Side-chain preferences of a minibinder against Methanosarcina translation initiation factor 1A

A loop tryptophan, followed in sequence by a glutamate, an isoleucine and a glutamine, marks the site considered here on Methanosarcina translation initiation factor 1A. Nearby strands add basic side chains, and an 85-residue minibinder meets this surface with its third and fourth helices. All structures and effects on binding described here are computed, not measured.

Target sequence: MANYRSAVRKRQSGANRPVNPGDNPEVTRVRTPRKDRNEVLATVASLLGSKRVTLQCMDGVVRMGRIPGSKNKKMWIREGDIVIANPWEIQDSKADVIWKYTRPQVDWLERKGYLN

Starting binder sequence: NLFLPDDEIIRILQDKRNRRRYFRDTRRAARRASLADKRRIARQAVRVYERLENPEIVDDMFEFLEDLNDILREGREREERAAAQ

In silico complex, binder last:
Amino acid sequence: MANYRSAVRKRQSGANRPVNPGDNPEVTRVRTPRKDRNEVLATVASLLGSKRVTLQCMDGVVRMGRIPGSKNKKMWIREGDIVIANPWEIQDSKADVIWKYTRPQVDWLERKGYLN
Amino acid sequence: NLFLPDDEIIRILQDKRNRRRYFRDTRRAARRASLADKRRIARQAVRVYERLENPEIVDDMFEFLEDLNDILREGREREERAAAQ
Repeated sequence: MANYRSAVRKRQSGANRPVNPGDNPEVTRVRTPRKDRNEVLATVASLLGSKRVTLQCMDGVVRMGRIPGSKNKKMWIREGDIVIANPWEIQDSKADVIWKYTRPQVDWLERKGYLN
Repeated sequence: NLFLPDDEIIRILQDKRNRRRYFRDTRRAARRASLADKRRIARQAVRVYERLENPEIVDDMFEFLEDLNDILREGREREERAAAQ
């Protein structure tokens, strides 16, 4: 059960390698939302087209999110993704999506209690 | 004068050239305004946005709101840095 890749390749499971919470290199530097910059965690609830998404934010507010369109920083968002949102100063029902988490990073957030 | 009645703004927004001029002039005024007036401009813009029905005008107004959001955030951050000195 420690390796989910394939049961058919049991000999390559790395069974003698324990998994400690601090040993996964993908999760050693997980960005967390900064309260001083008005950042909140959110789940992408639906895609609206035109670089817009519905966000279910952890503060309980549903917001329309804007996805950045920079050619140097493309962000491929799917429903169910966990992101950092930055609510707009001028209207709290809108936000910018400023970070998207990978699956291992979401697992880290969950273990540390950020997603409760 | 910085503040027109909401209904007059809505009428201005109906014509594309007038709308573009209004956005440009209002962004310029908002950048120069005090933080309190930046907030007042933004609140009026949101109120007007929520009354718009034409999709083209709504899309243009949304882009304008993005600019006002940036202006307000930058103005507030500048004041916070000054207060930390």

Each candidate is compared with its parent, the best design up to that point. The first, Y49E, replaces a helix 3 tyrosine that only grazes target Lys94. It scores above the parent. Glu49 forms a salt bridge with Lys94 and probably suits these polar surroundings better than the ring, although binder Glu50 loses its hydrogen bond to target Gln91. The substitution is kept.

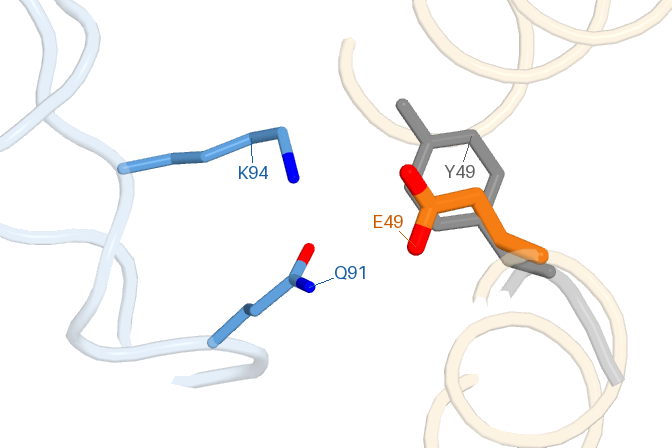
Y49E beside target Gln91 and Lys94, with the old side chain gray, the new one orange and target residues blue. Dashes in these pictures mark polar contacts in a single prediction; the description keeps to bonds found in a majority of the models.

F62D + E66S alters helix 4, where Phe62 lies against target Arg52, Met64, Trp88 and Lys94, and Glu66 pairs with target Arg66 and touches Trp88. The prediction is essentially unchanged, and the parent stays. Asp62 pairs with Lys94, while Ser66 touches Trp88 and hydrogen-bonds to target Asp96, so new polar contacts may offset what is lost.

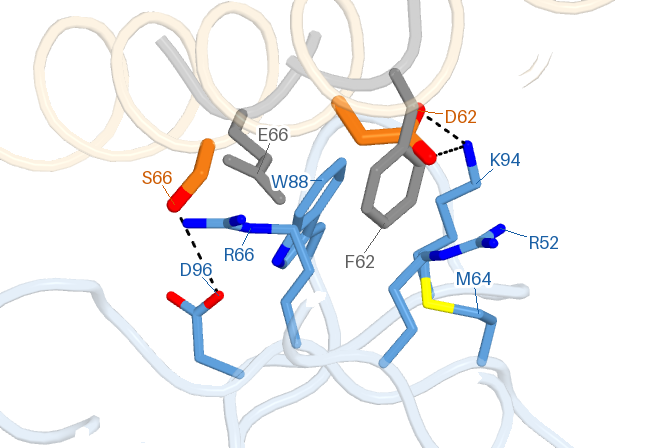
F62D + E66S with target Arg52, Met64, Arg66, Trp88, Lys94 and Asp96.

D59E lengthens a helix 4 aspartate that forms a salt bridge with target Arg52. The candidate scores level with the parent and is set aside. Glu59 merely brushes target Ser50, suggesting that the bridge contributes little.

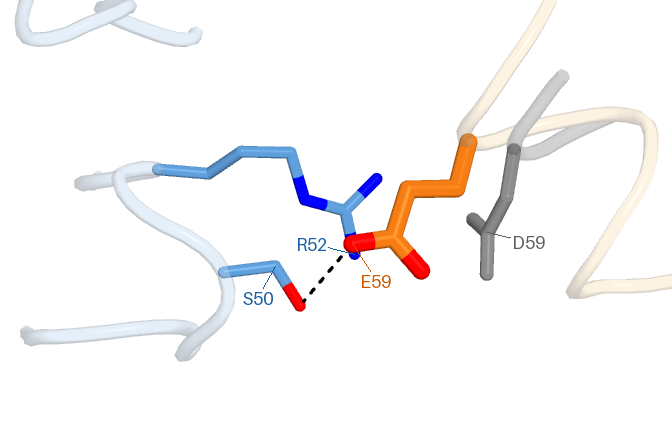
D59E with target Ser50 and Arg52.

D59R + L72V changes the same aspartate along with a helix 4 leucine resting on target Glu89 and Ile90. The pair comes out far ahead in the prediction and becomes the parent. Arg59 only skims target Arg52, and Val72 keeps the leucine's partners. Binder Glu49 gains a hydrogen bond to target Gln91, while binder Leu65 leaves Ile90. The smaller valine may let the helices settle differently, but the contacts do not explain so large a gain, and neither substitution can be credited alone.

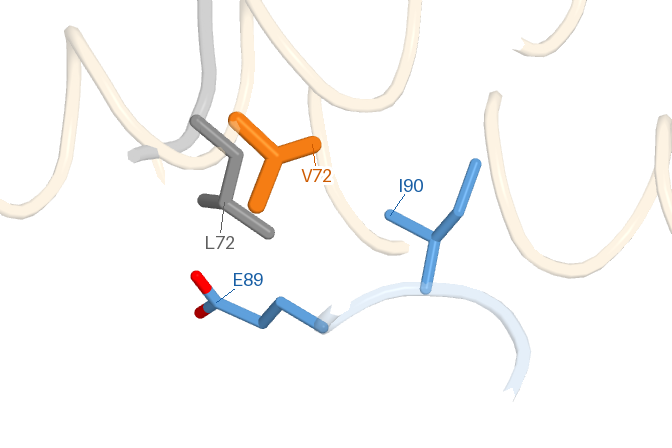
L72V with target Glu89 and Ile90.

L65Q puts an amide in place of the helix 4 leucine that leans on target Trp88. This design is expected to be a much weaker binder and is dropped. Gln65 hydrogen-bonds to target Lys94 but leaves the tryptophan, and binder Asn69 and Val72 lose part of their hold on target Glu89 and Ile90. Nonpolar contact with the indole ring probably helps seat the helix along this loop.

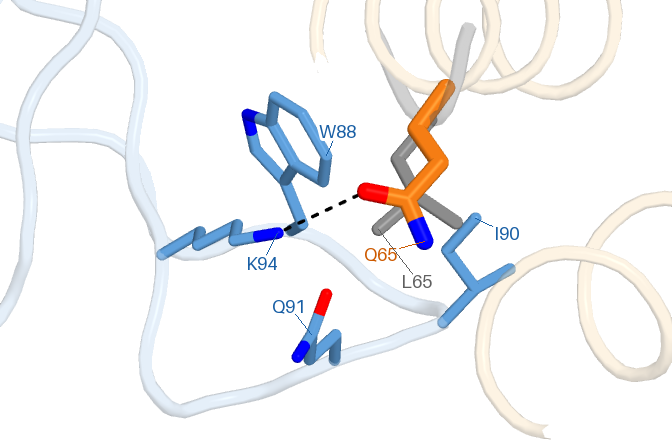
L65Q with target Trp88, Ile90, Gln91 and Lys94.

In E66I + L68V, helix 4 gives up the glutamate contacting target Arg66 and Trp88 and a leucine that scarcely reaches target Ile90. The result is a tie, leaving the parent in place. Ile66 lies against Arg66 and Trp88, and Val68 against Ile90. This packing may compensate for the salt bridges to Arg66 lost by binder residues 66 and 70.

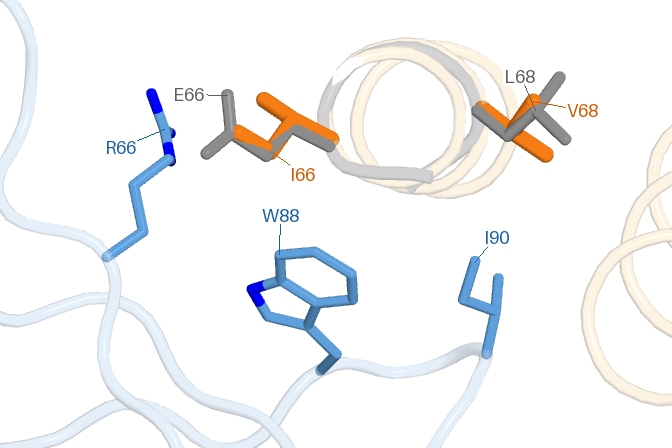
E66I + L68V with target Arg66, Trp88 and Ile90.

D25E + D60A changes aspartates in helices 2 and 4 that have no lasting contact with the target. It scores about the same and is not retained. Neither new residue engages the target, and shifts elsewhere, including extra packing and a lost salt bridge between binder Asp70 and target Arg66, have no evident net effect.

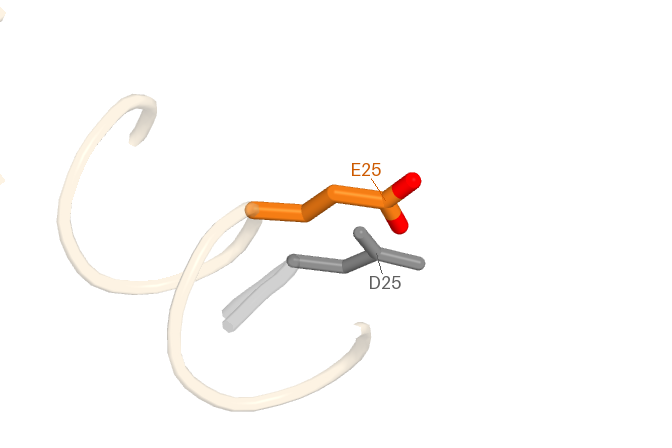
D25E, with no target residue near enough to draw.

E49Y restores the tyrosine, removing the glutamate's bonds to target Gln91 and Lys94. The candidate falls far behind in the prediction, so Glu49 stays. Tyr49 rests against Lys94, while binder Glu50 regains Gln91 and binder Leu65 regains target Ile90. As in the first comparison, the bulky ring appears poorly suited to this polar spot.

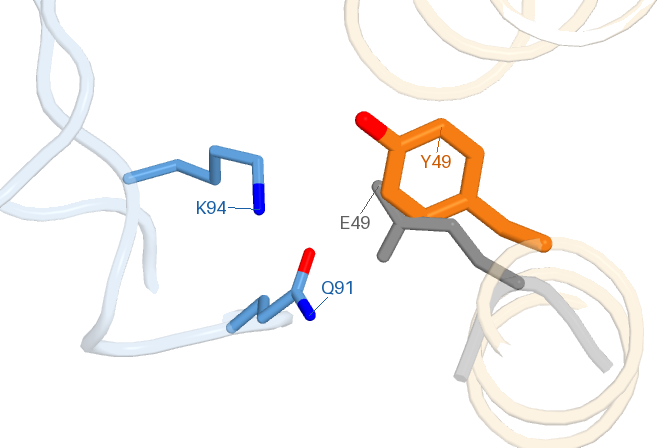
E49Y with target Gln91 and Lys94.

V46I + E49Y combines that reversal with enlargement of a helix 3 valine touching target Gln91. It scores below the parent and is discarded. Tyr49 again trades polar bonds for contact with target Lys94, while Ile46 reaches both Ile90 and Gln91 of the target. That added packing may be why the loss is smaller than with E49Y alone.

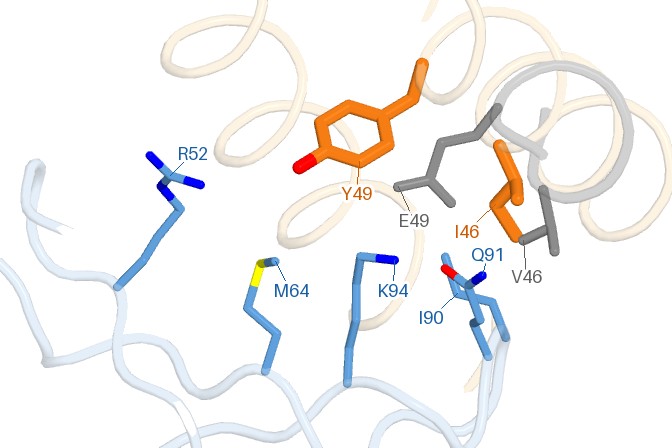
V46I + E49Y with target Arg52, Met64, Ile90, Gln91 and Lys94.

E66G removes the helix 4 side chain that pairs with target Arg66 and lies on Trp88. It comes out ahead in the prediction and is carried forward. The Gly66 backbone hydrogen-bonds to Arg66, binder Phe62 now reaches that arginine too, and binder Arg59 settles against target Arg52. Glycine usually destabilizes a helix, but a closer approach may outweigh that cost here.

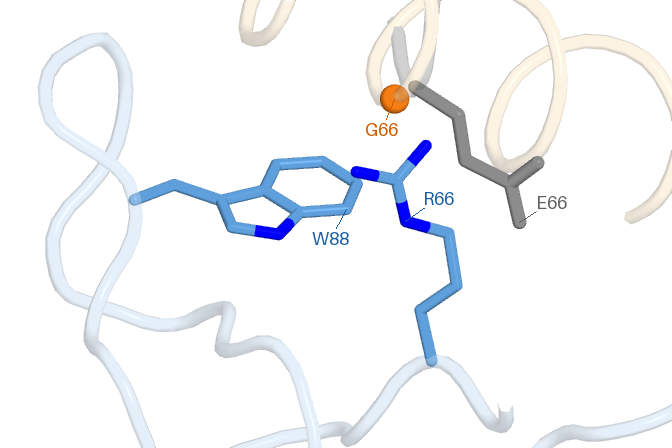
E66G with target Arg66 and Trp88.

R76F replaces a helix 4 arginine that forms a salt bridge with target Glu89. The prediction hardly moves, and the parent stands. Phe76 still touches Glu89, though binder Arg39 also loses its bridge to it. New hydrogen bonds from binder Arg73 to target Asn86 and the Pro87 backbone may make up the difference.

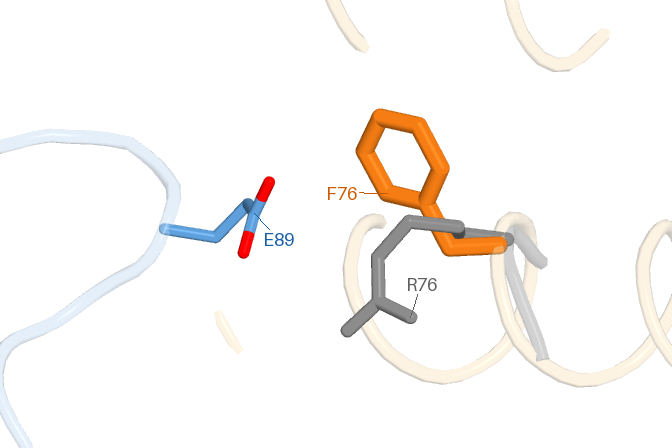
R76F with target Glu89.

V46I + V58A changes the valine against target Gln91 and a helix 4 valine with no stable target partner. Scoring on a par with the parent, it is not adopted. Ile46 adds contact with target Ile90 while binder Glu49 loses its hydrogen bond to Gln91, possibly an even exchange.

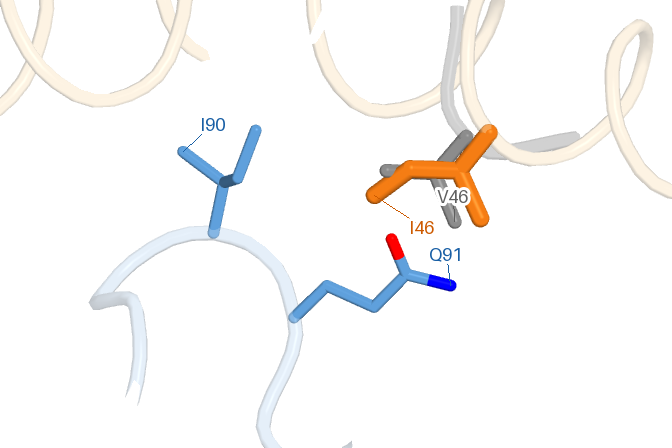
V46I with target Ile90 and Gln91.

L65K introduces a charge where leucine meets target Trp88. Predicted binding is about the same, and leucine is retained. Lys65 stays on the tryptophan and hydrogen-bonds to target Gln91, although it sits near the like-charged target Lys94 and binder Glu49 loses its polar bonds. Lysine's long hydrocarbon stem probably supplies the packing that glutamine does not.

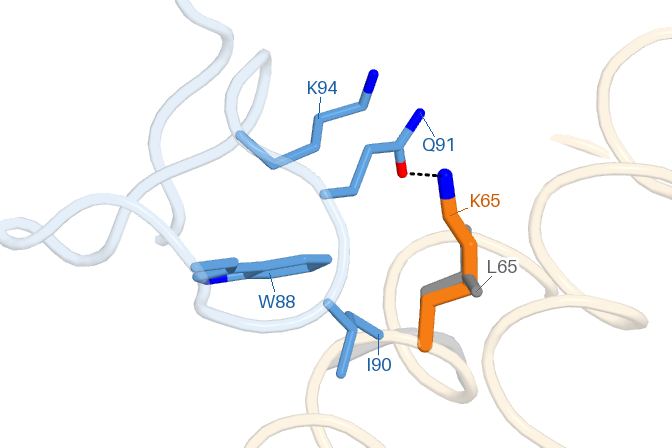
L65K with target Trp88, Ile90, Gln91 and Lys94.

E49H + N69Q replaces the glutamate bonded to target Gln91 and Lys94, and a helix 4 asparagine that touches target Trp88 and Ile90 and hydrogen-bonds to the backbone of Glu89 and Ile90. The candidate ties with the parent and goes no further. Gln69 preserves those contacts and adds packing on Glu89, whereas His49 hardly reaches Lys94. Either the salt bridge is dispensable or the glutamine compensates.

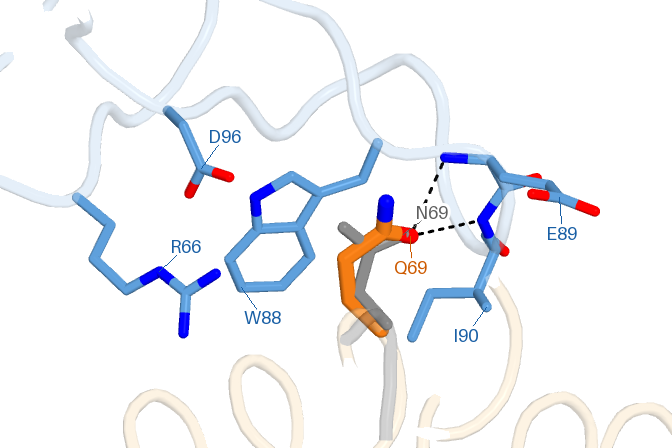
N69Q with target Arg66, Trp88, Glu89, Ile90 and Asp96.

R76D reverses the charge of the arginine paired with target Glu89. No clear difference emerges in the prediction, so Arg76 remains. Asp76 now sits near a like charge, but binder Arg73 gains a hydrogen bond to target Asn86 and a salt bridge with target Asp96, perhaps balancing the repulsion.

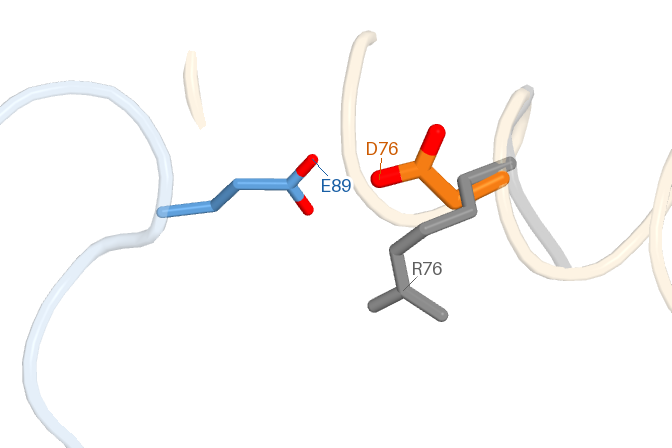
R76D with target Glu89.

E49D + L65Y shortens the acid that reaches target Gln91 and Lys94 and enlarges the leucine on target Trp88. It scores far below the parent and is rejected. Tyr65 lies against Trp88 and Lys94, and Asp49 has no persistent target contact. The ring may keep the shorter acid from its partners.

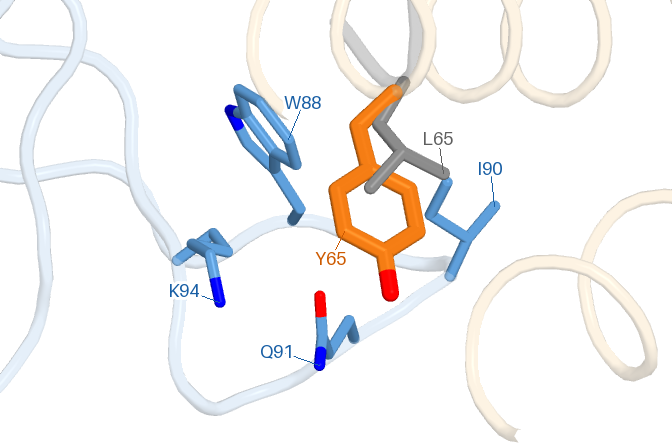
L65Y with target Trp88, Ile90, Gln91 and Lys94.

E49D alone shortens the same partner of target Gln91 and Lys94. It scores level with the parent, which is kept. Asp49 maintains both the hydrogen bond and the salt bridge, so the preceding loss probably stems from Tyr65, alone or in combination with the aspartate.

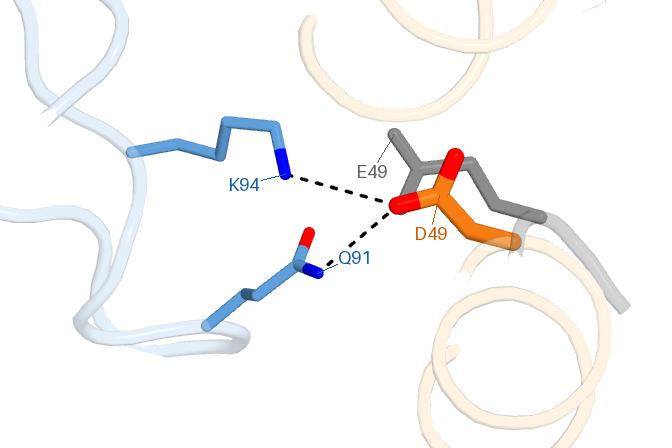
E49D with target Gln91 and Lys94.

The best design overall carries Y49E + D59R + E66G + L72V. Its interface is predicted with confidence, and it is expected to be a much stronger binder than the starting design.

Final binder sequence: NLFLPDDEIIRILQDKRNRRRYFRDTRRAARRASLADKRRIARQAVRVEERLENPEIVRDMFEFLGDLNDIVREGREREERAAAQ

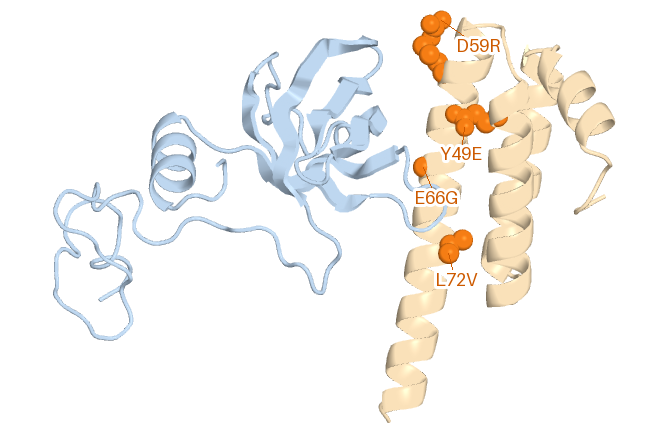
The final complex, with the target pale blue, the binder pale orange and side chains that differ from the start as orange spheres.

The predictions favor a binder that lies closely along the target loop from Trp88 to Gln91. Binder position 65 needs an aliphatic surface against Trp88, from leucine or the stem of lysine. An amide at 69 bonds to the loop backbone, and small nonpolar residues at 42, 46 and 72 cover the loop's side chains. Position 49 suits glutamate or aspartate facing target Gln91 and Lys94, although some candidates lose these bonds without penalty. Glycine is preferred to glutamate at 66, opposite target Arg66, while binder Arg59 and Val72 are supported only as a pair. Binder Phe62 packs broadly and Arg76 pairs with target Glu89, yet both are replaceable in the settings tried. The choices to avoid are tyrosine at 49, glutamine at 65, and tyrosine at 65, at least alongside Asp49.